# Side-chain replacements in an antibody Fv against a Vibrio DUF1090 protein

A binder to this site on a DUF1090 family protein from Vibrio faced a chemically mixed surface. Its largely helical face interspersed nonpolar side chains with acids, lysines and glutamines, so covering the greasy patches also meant accommodating their polar neighbors. Structures and binding effects throughout came from calculation, not experiment.

Target sequence, possibly a single domain: MKIYQGVLALTLLIASGTTWAQSCSDKIGCAEKTCQIETQLEMAKLHDNQDKEAGLTTALQQAKLHCTDASLESNLYDDISDVQKDMAEHKADLVEAMQDNKADKIKKYQDKIAEDEQKLDQLQLEAAKFKK

Starting Fv: VH: EVQLQESGPSLVKPSQTLSLTCSVTGDSISNSIWSWIRKFPGNKLEYMGYIVSNGSTDYHPSLKSRISITRDTSKNQHYLQLSSVTTEDTATYYCANLNRFYWGEGTLVTVSA VL: DIVLTQSPATLSVTPGDSVSLSCRASQSVNSNLHWYQQKSHESPRLLIKYEVLLESGIPSRFSGSGSGTDFTLSINSVETEDFGMYFCQQSDLFTYTFGGGTKLEIK

Folding the sequences together gives this model.
Amino acid sequence: MKIYQGVLALTLLIASGTTWAQSCSDKIGCAEKTCQIETQLEMAKLHDNQDKEAGLTTALQQAKLHCTDASLESNLYDDISDVQKDMAEHKADLVEAMQDNKADKIKKYQDKIAEDEQKLDQLQLEAAKFKK
Amino acid sequence: EVQLQESGPSLVKPSQTLSLTCSVTGDSISNSIWSWIRKFPGNKLEYMGYIVSNGSTDYHPSLKSRISITRDTSKNQHYLQLSSVTTEDTATYYCANLNRFYWGEGTLVTVSA
Amino acid sequence: DIVLTQSPATLSVTPGDSVSLSCRASQSVNSNLHWYQQKSHESPRLLIKYEVLLESGIPSRFSGSGSGTDFTLSINSVETEDFGMYFCQQSDLFTYTFGGGTKLEIK
């Protein structure tokens, strides 16, 4: 489970243009994850959002106890593999839709491949941070 | 609209260090991977290396002893340094984002006595 | 290192001909195979991404096909503006390799 993703479902992440968010950008792995949770926790406190504050406090405690850089990197590569599999499937579906001249399906699978591209771009960026 | 622009000297003497700047507008360099590529006079493209916003780099093994890629996120720029150049380093140099398919216009650098 | 081998090195054709350019990878690139055109004194221009997806603004006479390690760029009815260099490029797992290129020239 990606703790920061659950918080994203309520609102967009506070734009990464904050000074605190920029100071996290020099960190990798568990240090980055912890820094980002601490940043969101501070914002929840400032806005008096007690439910979000409670959830982020728990997430911070779990990250400090259980996060390892090895597991984060392994999960990133697993997620990349899953997106690559989805893209291969959508590519096959697009080729079939083009052969059948099905305009609605062609657009559907072009859109799905574009979505896969965005996921892959983000995952590869995060994985590249580990490579040094 | 995202734009990449290479800048730096077009003539470098052998044994000197080639230094180029890539200026990025329309997007922040903090959220992607930024690369340098060069094209030799024989129309061969060579991937040189990349930098990520956290300073992590990857370099082509043949260049690893001579190359340095750095960035300044506050200026939204990244930089290429290639030391101990020879005439075989004469090429058009491009900065690029190979995941989002952005390319600069390229700058020809000639290494000549 | 993933090696991309393009063939032929040079392809001489008359406008109106249909052509296929080959790119072979030394190992799977997991759908991360892209095609560029480069004319003299210009930056590479993306034609096809992810093996089959035509880039916005590229004429439909260009198409990509293939899978695994064998890929093809097809140009149906070559036009005079199509002459130039063509490169395949892979980006699997944030590694980056270019093929040696195919020169498409007028005969």
């Amino acid at each position: 489970m990606k703790i920061y993703q659950g918080v994203l479902a309520l609102t967009l992440l506070i734009a990464s243009g904050t000074t605190w968010a920029q100071s996290c950008s020099d960190k990798i792995g568990c240090a980055e994850k912890t820094c980002q949770i601490e940043t969101q926790l501070e914002m929840a406190k400032l806005h008096d959002n007690q439910d979000k504050e409670a959830g982020l406090t728990t997430a911070l405690q779990q990250a400090k106890l259980h996060c390892t850089d090895a597991s984060l990197e392994s999960n990133l590569y697993d997620d990349i593999s899953d997106v690559q599999k989805d893209m291969a499937e959508h590519k096959a579906d697009l080729v079939e839709a083009m052969q059948d001249n099905k305009a609605d399906k062609i657009k559907k699978y072009q859109d799905k491949i574009a979505e896969d591209e965005q996921k892959l771009d983000q995952l590869q960026l995060e994985a590249a941070k580990f490579k040094k | 609209e995202v734009q990449l622009q290479e800048s730096g000297p077009s003539l470098v003497k052998p044994s000197q260090t080639l230094s180029l700047t890539c200026s990025v507008t329309g997007d922040s360099i903090s959220n992607s991977i930024w690369s340098w590529i060069r094209k030799f006079p024989g129309n061969k493209l060579e991937y040189m290396g990349y930098i990520v916003s956290n300073g992590s780099t990857d370099y082509h093994p043949s260049l690893k002893s001579r190359i340095s890629i750095t960035r300044d996120t506050s200026k939204n720029q990244h930089y290429l340094q290639l030391s101990s150049v020879t005439t075989e380093d004469t090429a058009t140099y491009y900065c690029a984002n190979l995941n989002r398919f952005y390319w600069g216009e390229g700058t020809l650098v000639t290494v000549s006595a | 290192d993933i090696v991309l081998t393009q063939s032929p090195a040079t392809l001489s054709v008359t406008p109106g001909d249909s052509v296929s350019l080959s790119c072979r990878a030394s190992q799977s690139v997991n759908s991360n195979l892209h095609w560029y055109q480069q004319k003299s004194h210009e930056s590479p221009r993306l034609l096809i991404k992810y093996e089959v997806l035509l880039e916005s603004g590229i004429p439909s006479r260009f198409s990509g096909s293939g899978s695994g390690t064998d890929f093809t760029l097809s140009i149906n009815s070559v036009e005079t503006e199509d002459f130039g260099m063509y490169f395949c490029q892979q980006s699997d797992l944030f590694t980056y390799t270019f093929g040696g290129g195919t020169k498409l020239e007028i005969k």

Residues were numbered sequentially along each chain. Each candidate carried one replacement and was compared with the working design, the best found up to that point.

## 1. Heavy-chain p.Asn99Arg

In CDR-H3, p.Asn99Arg was predicted to diminish binding. Asparagine had only grazed target Glu117, Asp121 and Gln124, whereas arginine formed a salt bridge with Asp121 and a hydrogen bond with Gln124. These gains did not explain the result, although heavy-chain Arg100 already paired with Asp121 and another cation may have been costly to accommodate. The starting Fv remained the working design.

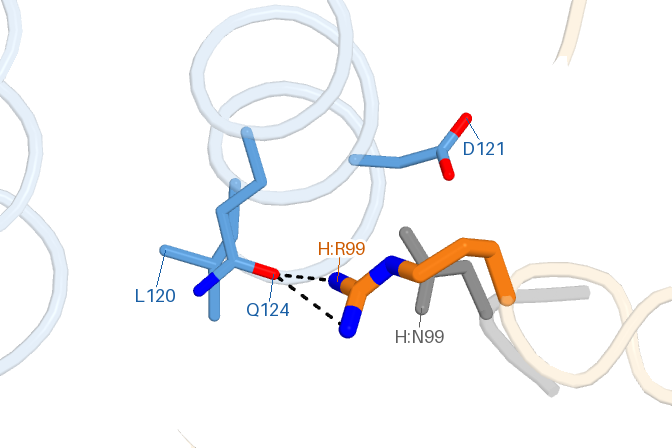
Heavy-chain p.Asn99Arg is shown with target Leu120, Asp121 and Gln124, the old side chain in gray, the new in orange and the target residues in blue. The close-ups each come from a single predicted structure, whose polar contacts are dashed; the description keeps to bonds found in a majority of the models.

## 2. Light-chain p.Ser31Gly

The calculation favored p.Ser31Gly in CDR-L1. Serine had rested against target Met87; glycine gave up that contact and hydrogen-bonded to target Lys91 through its backbone, as light-chain Tyr50 now also did. Removing the side chain may have let the backbone approach the lysine, outweighing some lost packing nearby. Gly31 entered the working design.

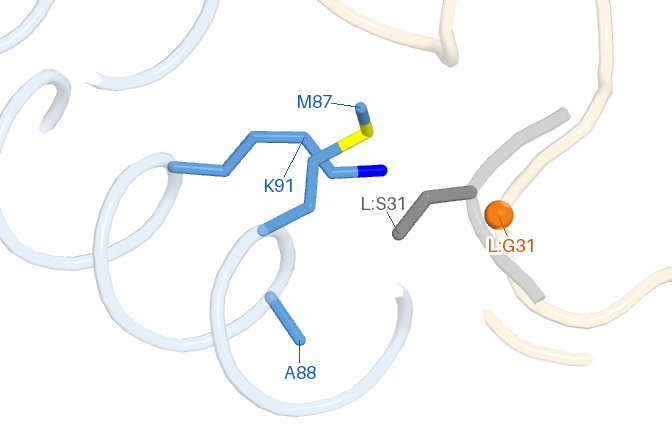
Light-chain p.Ser31Gly is shown with target Met87, Ala88 and Lys91.

## 3. Heavy-chain p.Tyr50Asn

The CDR-H2 replacement p.Tyr50Asn was predicted to destabilize the complex severely. Tyrosine had made only marginal contact with target Ala128 and Lys131, yet with asparagine the binder could not be placed reliably. The ring may have supported the shape of the binding surface, a role its sparse contacts would not reveal. Tyr50 was kept.

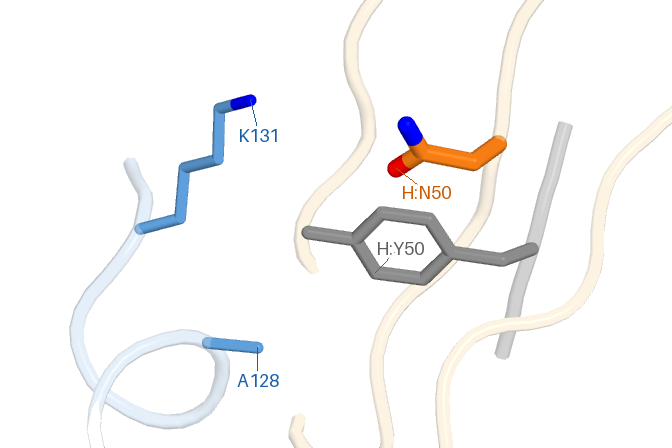
Heavy-chain p.Tyr50Asn appears beside target Ala128 and Lys131.

## 4. Heavy-chain p.Ile33Leu

For p.Ile33Leu in CDR-H1, the predicted effect was negative. Isoleucine had sat against target Leu125 and Ala128, which leucine hardly reached, and heavy-chain Asn99 lost a hydrogen bond to target Gln124. Because the isomers are similarly hydrophobic, the position of the branch probably determined the fit. The replacement was dropped.

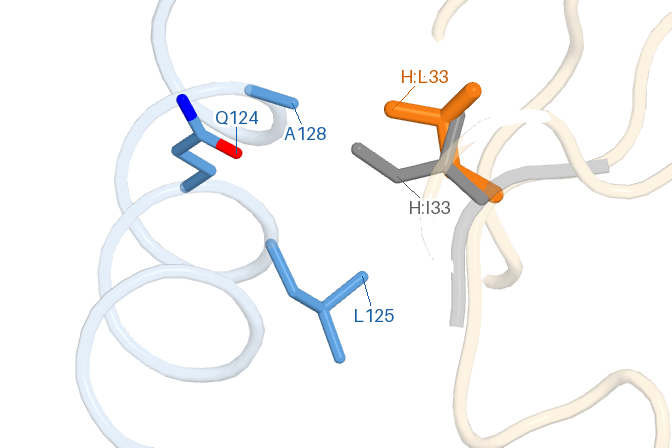
Heavy-chain p.Ile33Leu is drawn with target Gln124, Leu125 and Ala128.

## 5. Light-chain p.Leu93Ile

In CDR-L3, p.Leu93Ile was predicted to impair binding. Leucine had contacted target Tyr77 and Ile80, while isoleucine held no lasting contact. Heavy-chain Tyr50 and Val52 gained interactions, but the salt bridges to target Lys91 and Lys131 disappeared. Branching closer to the backbone may have spoiled the local fit and shifted the binder. Leu93 stayed.

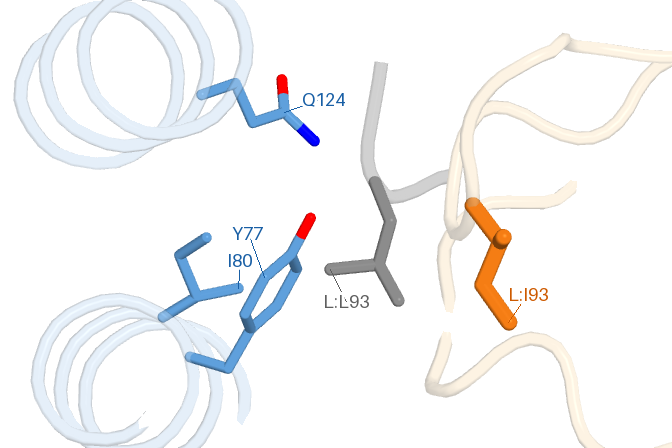
Light-chain p.Leu93Ile is shown with target Tyr77, Ile80 and Gln124.

## 6. Light-chain p.Glu51Asp

The calculation strongly disfavored p.Glu51Asp in CDR-L2. Glutamate had formed a salt bridge with target Lys91, which aspartate only brushed. The charge was unchanged, so the side chain, shorter by one methylene, apparently could not carry it far enough. The working design retained Glu51.

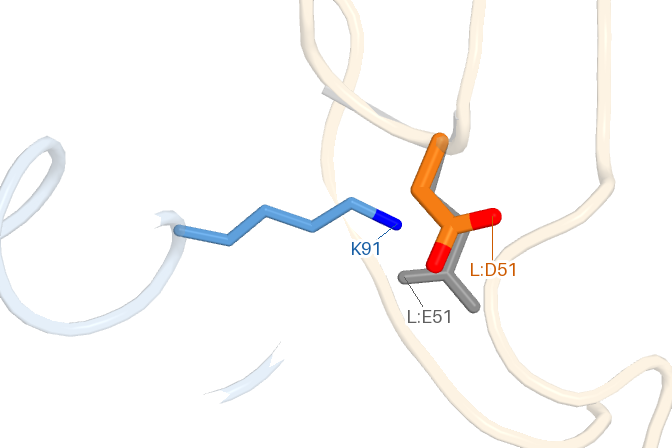
Light-chain p.Glu51Asp appears with target Lys91.

## 7. Heavy-chain p.Asn99Gln

Predicted binding was essentially unchanged by p.Asn99Gln in CDR-H3. Glutamine preserved the hydrogen bond that asparagine made to target Gln124 in the working design, suggesting that a neutral amide of either length could serve. Elsewhere, a new contact with target Lys129 accompanied losses at Lys91 and Lys131. Asn99 was kept.

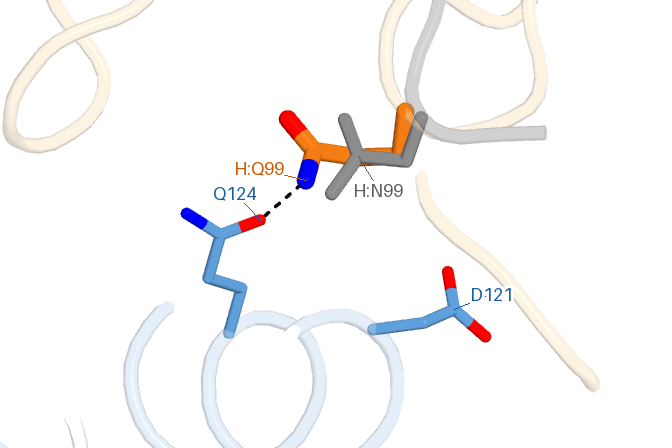
Heavy-chain p.Asn99Gln is drawn with target Asp121 and Gln124.

## 8. Heavy-chain p.Ser56Asp

The predicted effect of p.Ser56Asp in CDR-H2 was strongly negative. Serine had hydrogen-bonded to the backbone of target Lys129; with aspartate, no dependable binding arrangement emerged. An acid might seem suited to this lysine-rich end of the target, but a carboxylate cannot replace a hydroxyl as a hydrogen-bond donor, which may have mattered more. Ser56 remained.

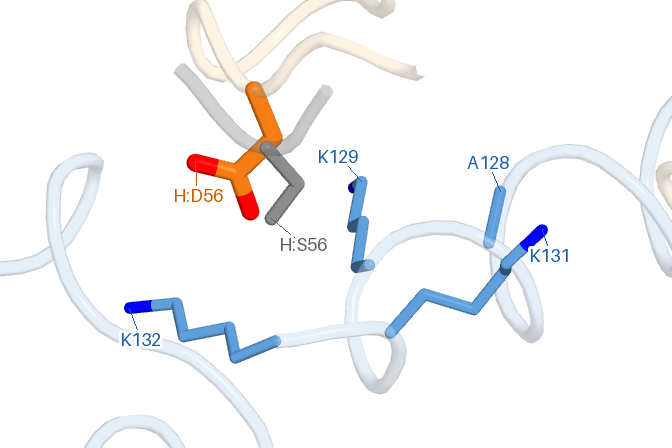
Heavy-chain p.Ser56Asp is shown with target Ala128, Lys129, Lys131 and Lys132.

## 9. Heavy-chain p.Asn54Phe

In CDR-H2, p.Asn54Phe was predicted to diminish binding sharply. Asparagine had lain against target Lys129, and phenylalanine extended that contact to Ser25, Asp26, Lys27 and Ile28. However, heavy-chain Ile33 left target Leu125, and heavy-chain Asp58 lost its salt bridge to target Lys131. The bulky ring seemed to gain local contact by displacing other parts of the interface, and it was not adopted.

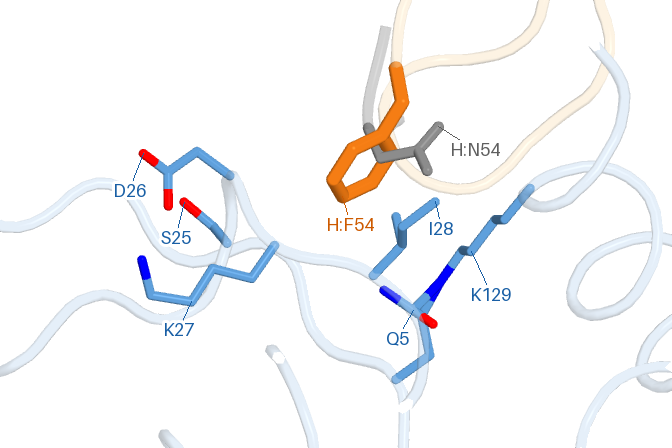
Heavy-chain p.Asn54Phe appears with target Ser25, Asp26, Lys27, Ile28 and Lys129.

## 10. Heavy-chain p.Asn54Gly

At the same position, p.Asn54Gly was predicted to destabilize the complex. Glycine kept no consistent contact in place of asparagine's with target Lys129, and heavy-chain Val52 came away from target Ala128. The position appeared to need some side chain to meet the target, and glycine may also have loosened the loop. The working design was unchanged.

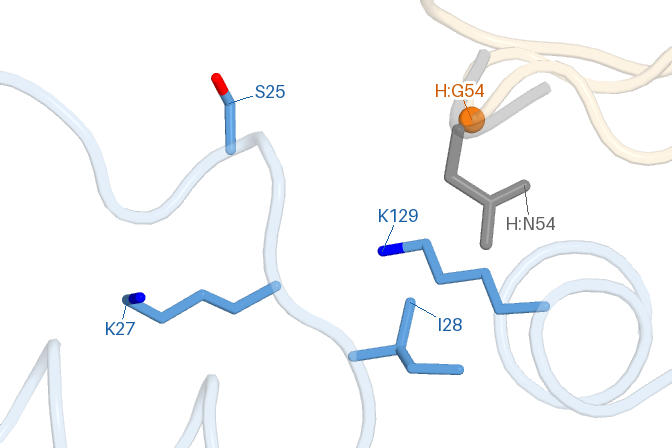
Heavy-chain p.Asn54Gly is drawn with target Ser25, Lys27, Ile28 and Lys129.

## 11. Heavy-chain p.Asn99Ile

The CDR-H3 replacement p.Asn99Ile was heavily disfavored by the calculation. Asparagine had hydrogen-bonded to target Gln124, whereas the isoleucine candidate gave no trustworthy model of the complex. A branched hydrocarbon offered no polar partner to Gln124 or nearby Asp121 and might also have strained the loop. Asn99 stayed.

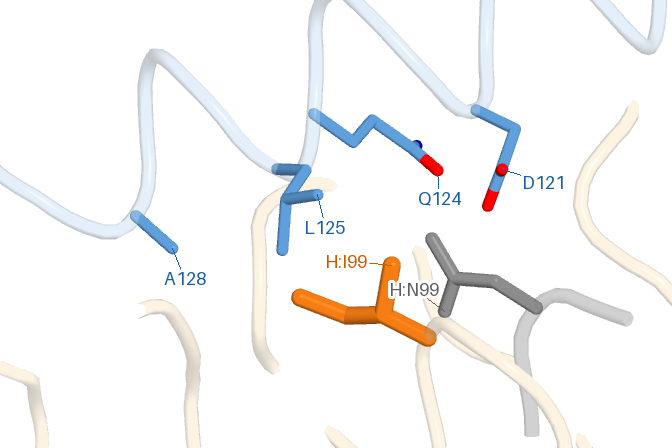
Heavy-chain p.Asn99Ile is shown with target Asp121, Gln124, Leu125 and Ala128.

## 12. Heavy-chain p.Asn54Thr

In CDR-H2, p.Asn54Thr was predicted to boost binding. Threonine kept asparagine's contact with target Lys129 and added one with Asp26, while heavy-chain Val52 shifted from target Ala128 to Leu125. A compact side chain bearing a methyl and a hydroxyl plausibly filled space that glycine left empty, without the bulk of phenylalanine. Thr54 joined Gly31 in the working design.

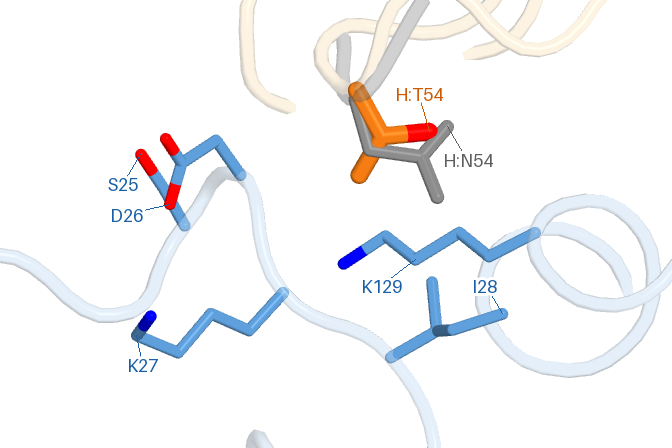
Heavy-chain p.Asn54Thr appears with target Ser25, Asp26, Lys27, Ile28 and Lys129.

## 13. Light-chain p.Asp92Asn

For p.Asp92Asn in CDR-L3, the predicted effect was positive. Both residues hydrogen-bonded to target Gln84, but new hydrogen bonds linked the light-chain Leu93 backbone to target Gln124 and heavy-chain Ser53 to the backbone of target Ser25. The neutral amide may have supplied the same local bond without bringing a negative charge toward an acid-rich helix. Asn92 was carried forward.

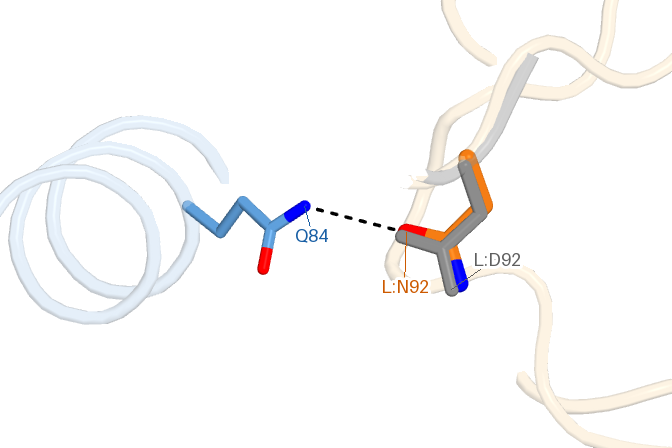
Light-chain p.Asp92Asn is drawn with target Gln84.

## 14. Light-chain p.Tyr50Trp

The calculation was largely indifferent to p.Tyr50Trp in CDR-L2. Tryptophan retained tyrosine's contacts with target Met87 and Glu117 and its backbone hydrogen bond to Lys91. It also reached Leu120 and hydrogen-bonded to Glu117, while light-chain Leu53 lost contact with Lys91. Either aromatic ring appeared to fit, and Tyr50 was retained.

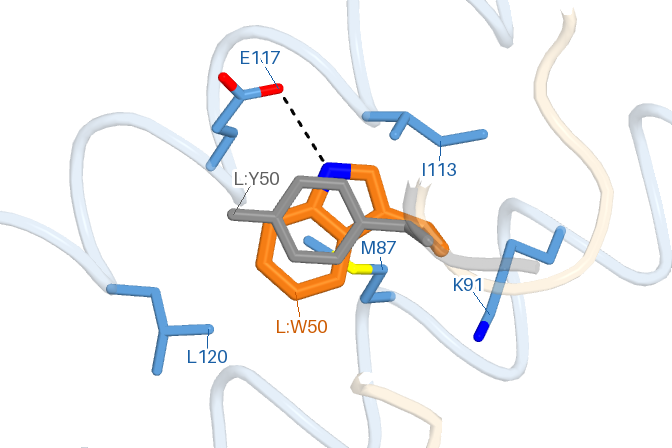
Light-chain p.Tyr50Trp is shown with target Met87, Lys91, Ile113, Glu117 and Leu120.

## 15. Light-chain p.Leu93Ile

Introduced into the working design that now carried Thr54 and Asn92, p.Leu93Ile was predicted to impair binding greatly. Leucine's contact with target Ile80 and its backbone hydrogen bond to Gln124 both vanished. Heavy-chain Tyr50 and Asn99 gained interactions, but CDR-H2 lost its links to target Ser25 and Asp26 and its salt bridge to Lys131. As in candidate 5, a change of branching seemed to disturb both chains' contacts. Leu93 was kept.

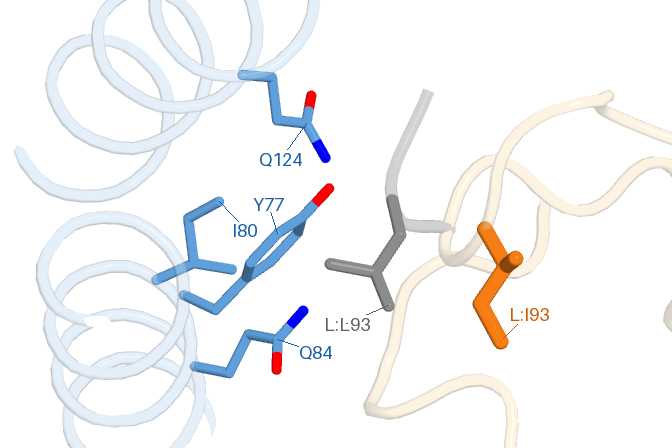
Light-chain p.Leu93Ile appears with target Tyr77, Ile80, Gln84 and Gln124.

## 16. Heavy-chain p.Asn99Val

In CDR-H3, p.Asn99Val was predicted to destabilize the complex markedly. Asparagine now only skimmed target Glu117, Asp121 and Gln124, and valine skimmed Asp121 alone. CDR-H2 also lost contacts with target Ser25, Asp26 and Lys129. Like isoleucine, valine is nonpolar and branches beside the backbone, and either property may have been unsuitable even without a direct hydrogen bond to lose. Asn99 remained.

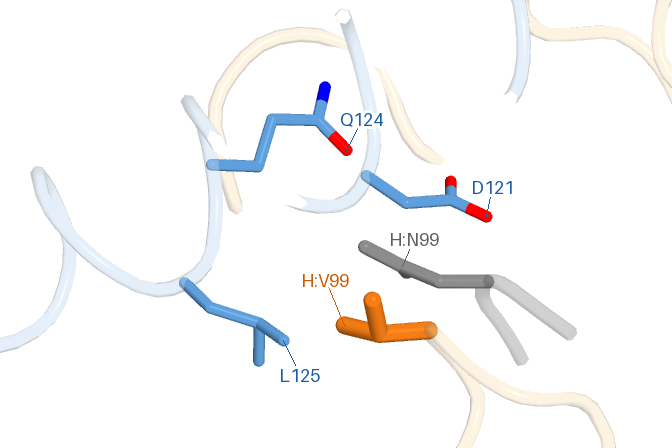
Heavy-chain p.Asn99Val is drawn with target Asp121, Gln124 and Leu125.

## 17. Heavy-chain p.Ser32Lys

The calculation disfavored p.Ser32Lys in CDR-H1. Serine had lightly touched target Asp121 and Leu125; lysine grazed only Leu125 and formed no salt bridge. Heavy-chain Asn99 gained a hydrogen bond to Asp121, while heavy-chain Ser53 lost its bond to target Ser25. The added charge may have carried a cost with no partner to repay it. Ser32 stayed.

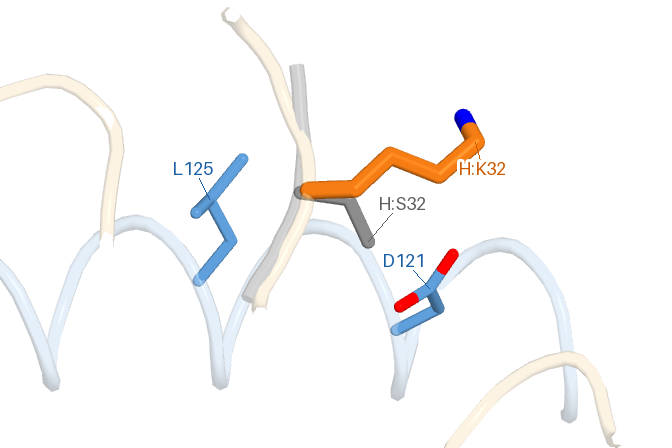
Heavy-chain p.Ser32Lys is shown with target Asp121 and Leu125.

## The resulting design

The best design was candidate 13, combining light-chain p.Ser31Gly and p.Asp92Asn with heavy-chain p.Asn54Thr. It was predicted to bind far better than the starting Fv, although its interface was modelled with only moderate confidence.

Final Fv: VH: EVQLQESGPSLVKPSQTLSLTCSVTGDSISNSIWSWIRKFPGNKLEYMGYIVSTGSTDYHPSLKSRISITRDTSKNQHYLQLSSVTTEDTATYYCANLNRFYWGEGTLVTVSA VL: DIVLTQSPATLSVTPGDSVSLSCRASQSVNGNLHWYQQKSHESPRLLIKYEVLLESGIPSRFSGSGSGTDFTLSINSVETEDFGMYFCQQSNLFTYTFGGGTKLEIK

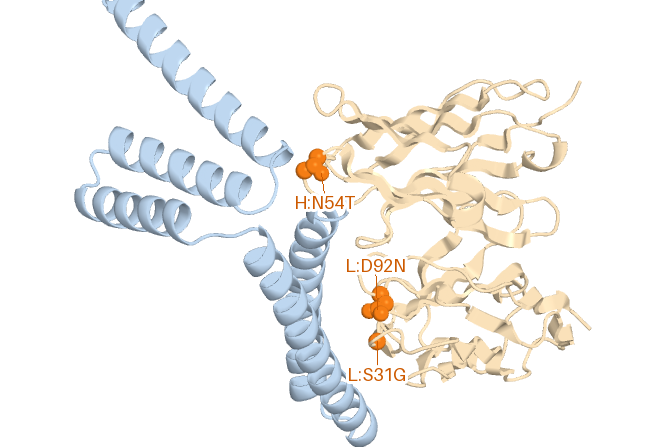
The whole final complex is shown with the target in pale blue, the binder in pale orange and the side chains that differ from the start as orange spheres.

## What the predictions favored at this site

The predictions favored closely fitted nonpolar side chains: heavy-chain Ile33 against target Leu125 and Ala128, and light-chain Leu93 against Ile80. Heavy-chain Tyr50 needed more than a small amide beside target Ala128, while light-chain position 50 accepted tyrosine or tryptophan over target Met87 and Glu117. Light-chain Phe94, which was never varied, covered target Tyr77, Gln124, Ala127 and Ala128.

Salt bridges joined light-chain Glu51 to target Lys91, light-chain Lys49 to Glu117, heavy-chain Arg100 to Asp121 and heavy-chain Asp58 to Lys131. Only the first was tested directly, and it required glutamate's reach. Elsewhere, small or neutral polar residues were preferred: light-chain Gly31 near target Lys91, light-chain Asn92 at Gln84, heavy-chain Thr54 and Ser56 near Lys129 and Lys131, and an amide at heavy-chain position 99 near Gln124.

The predictions argued against swapping leucine and isoleucine at the fitted positions, adding charge at heavy-chain positions 32, 56 or 99, and placing branched hydrocarbons at position 99. At heavy-chain position 54, they favored a compact side chain over either a bulky ring or none at all.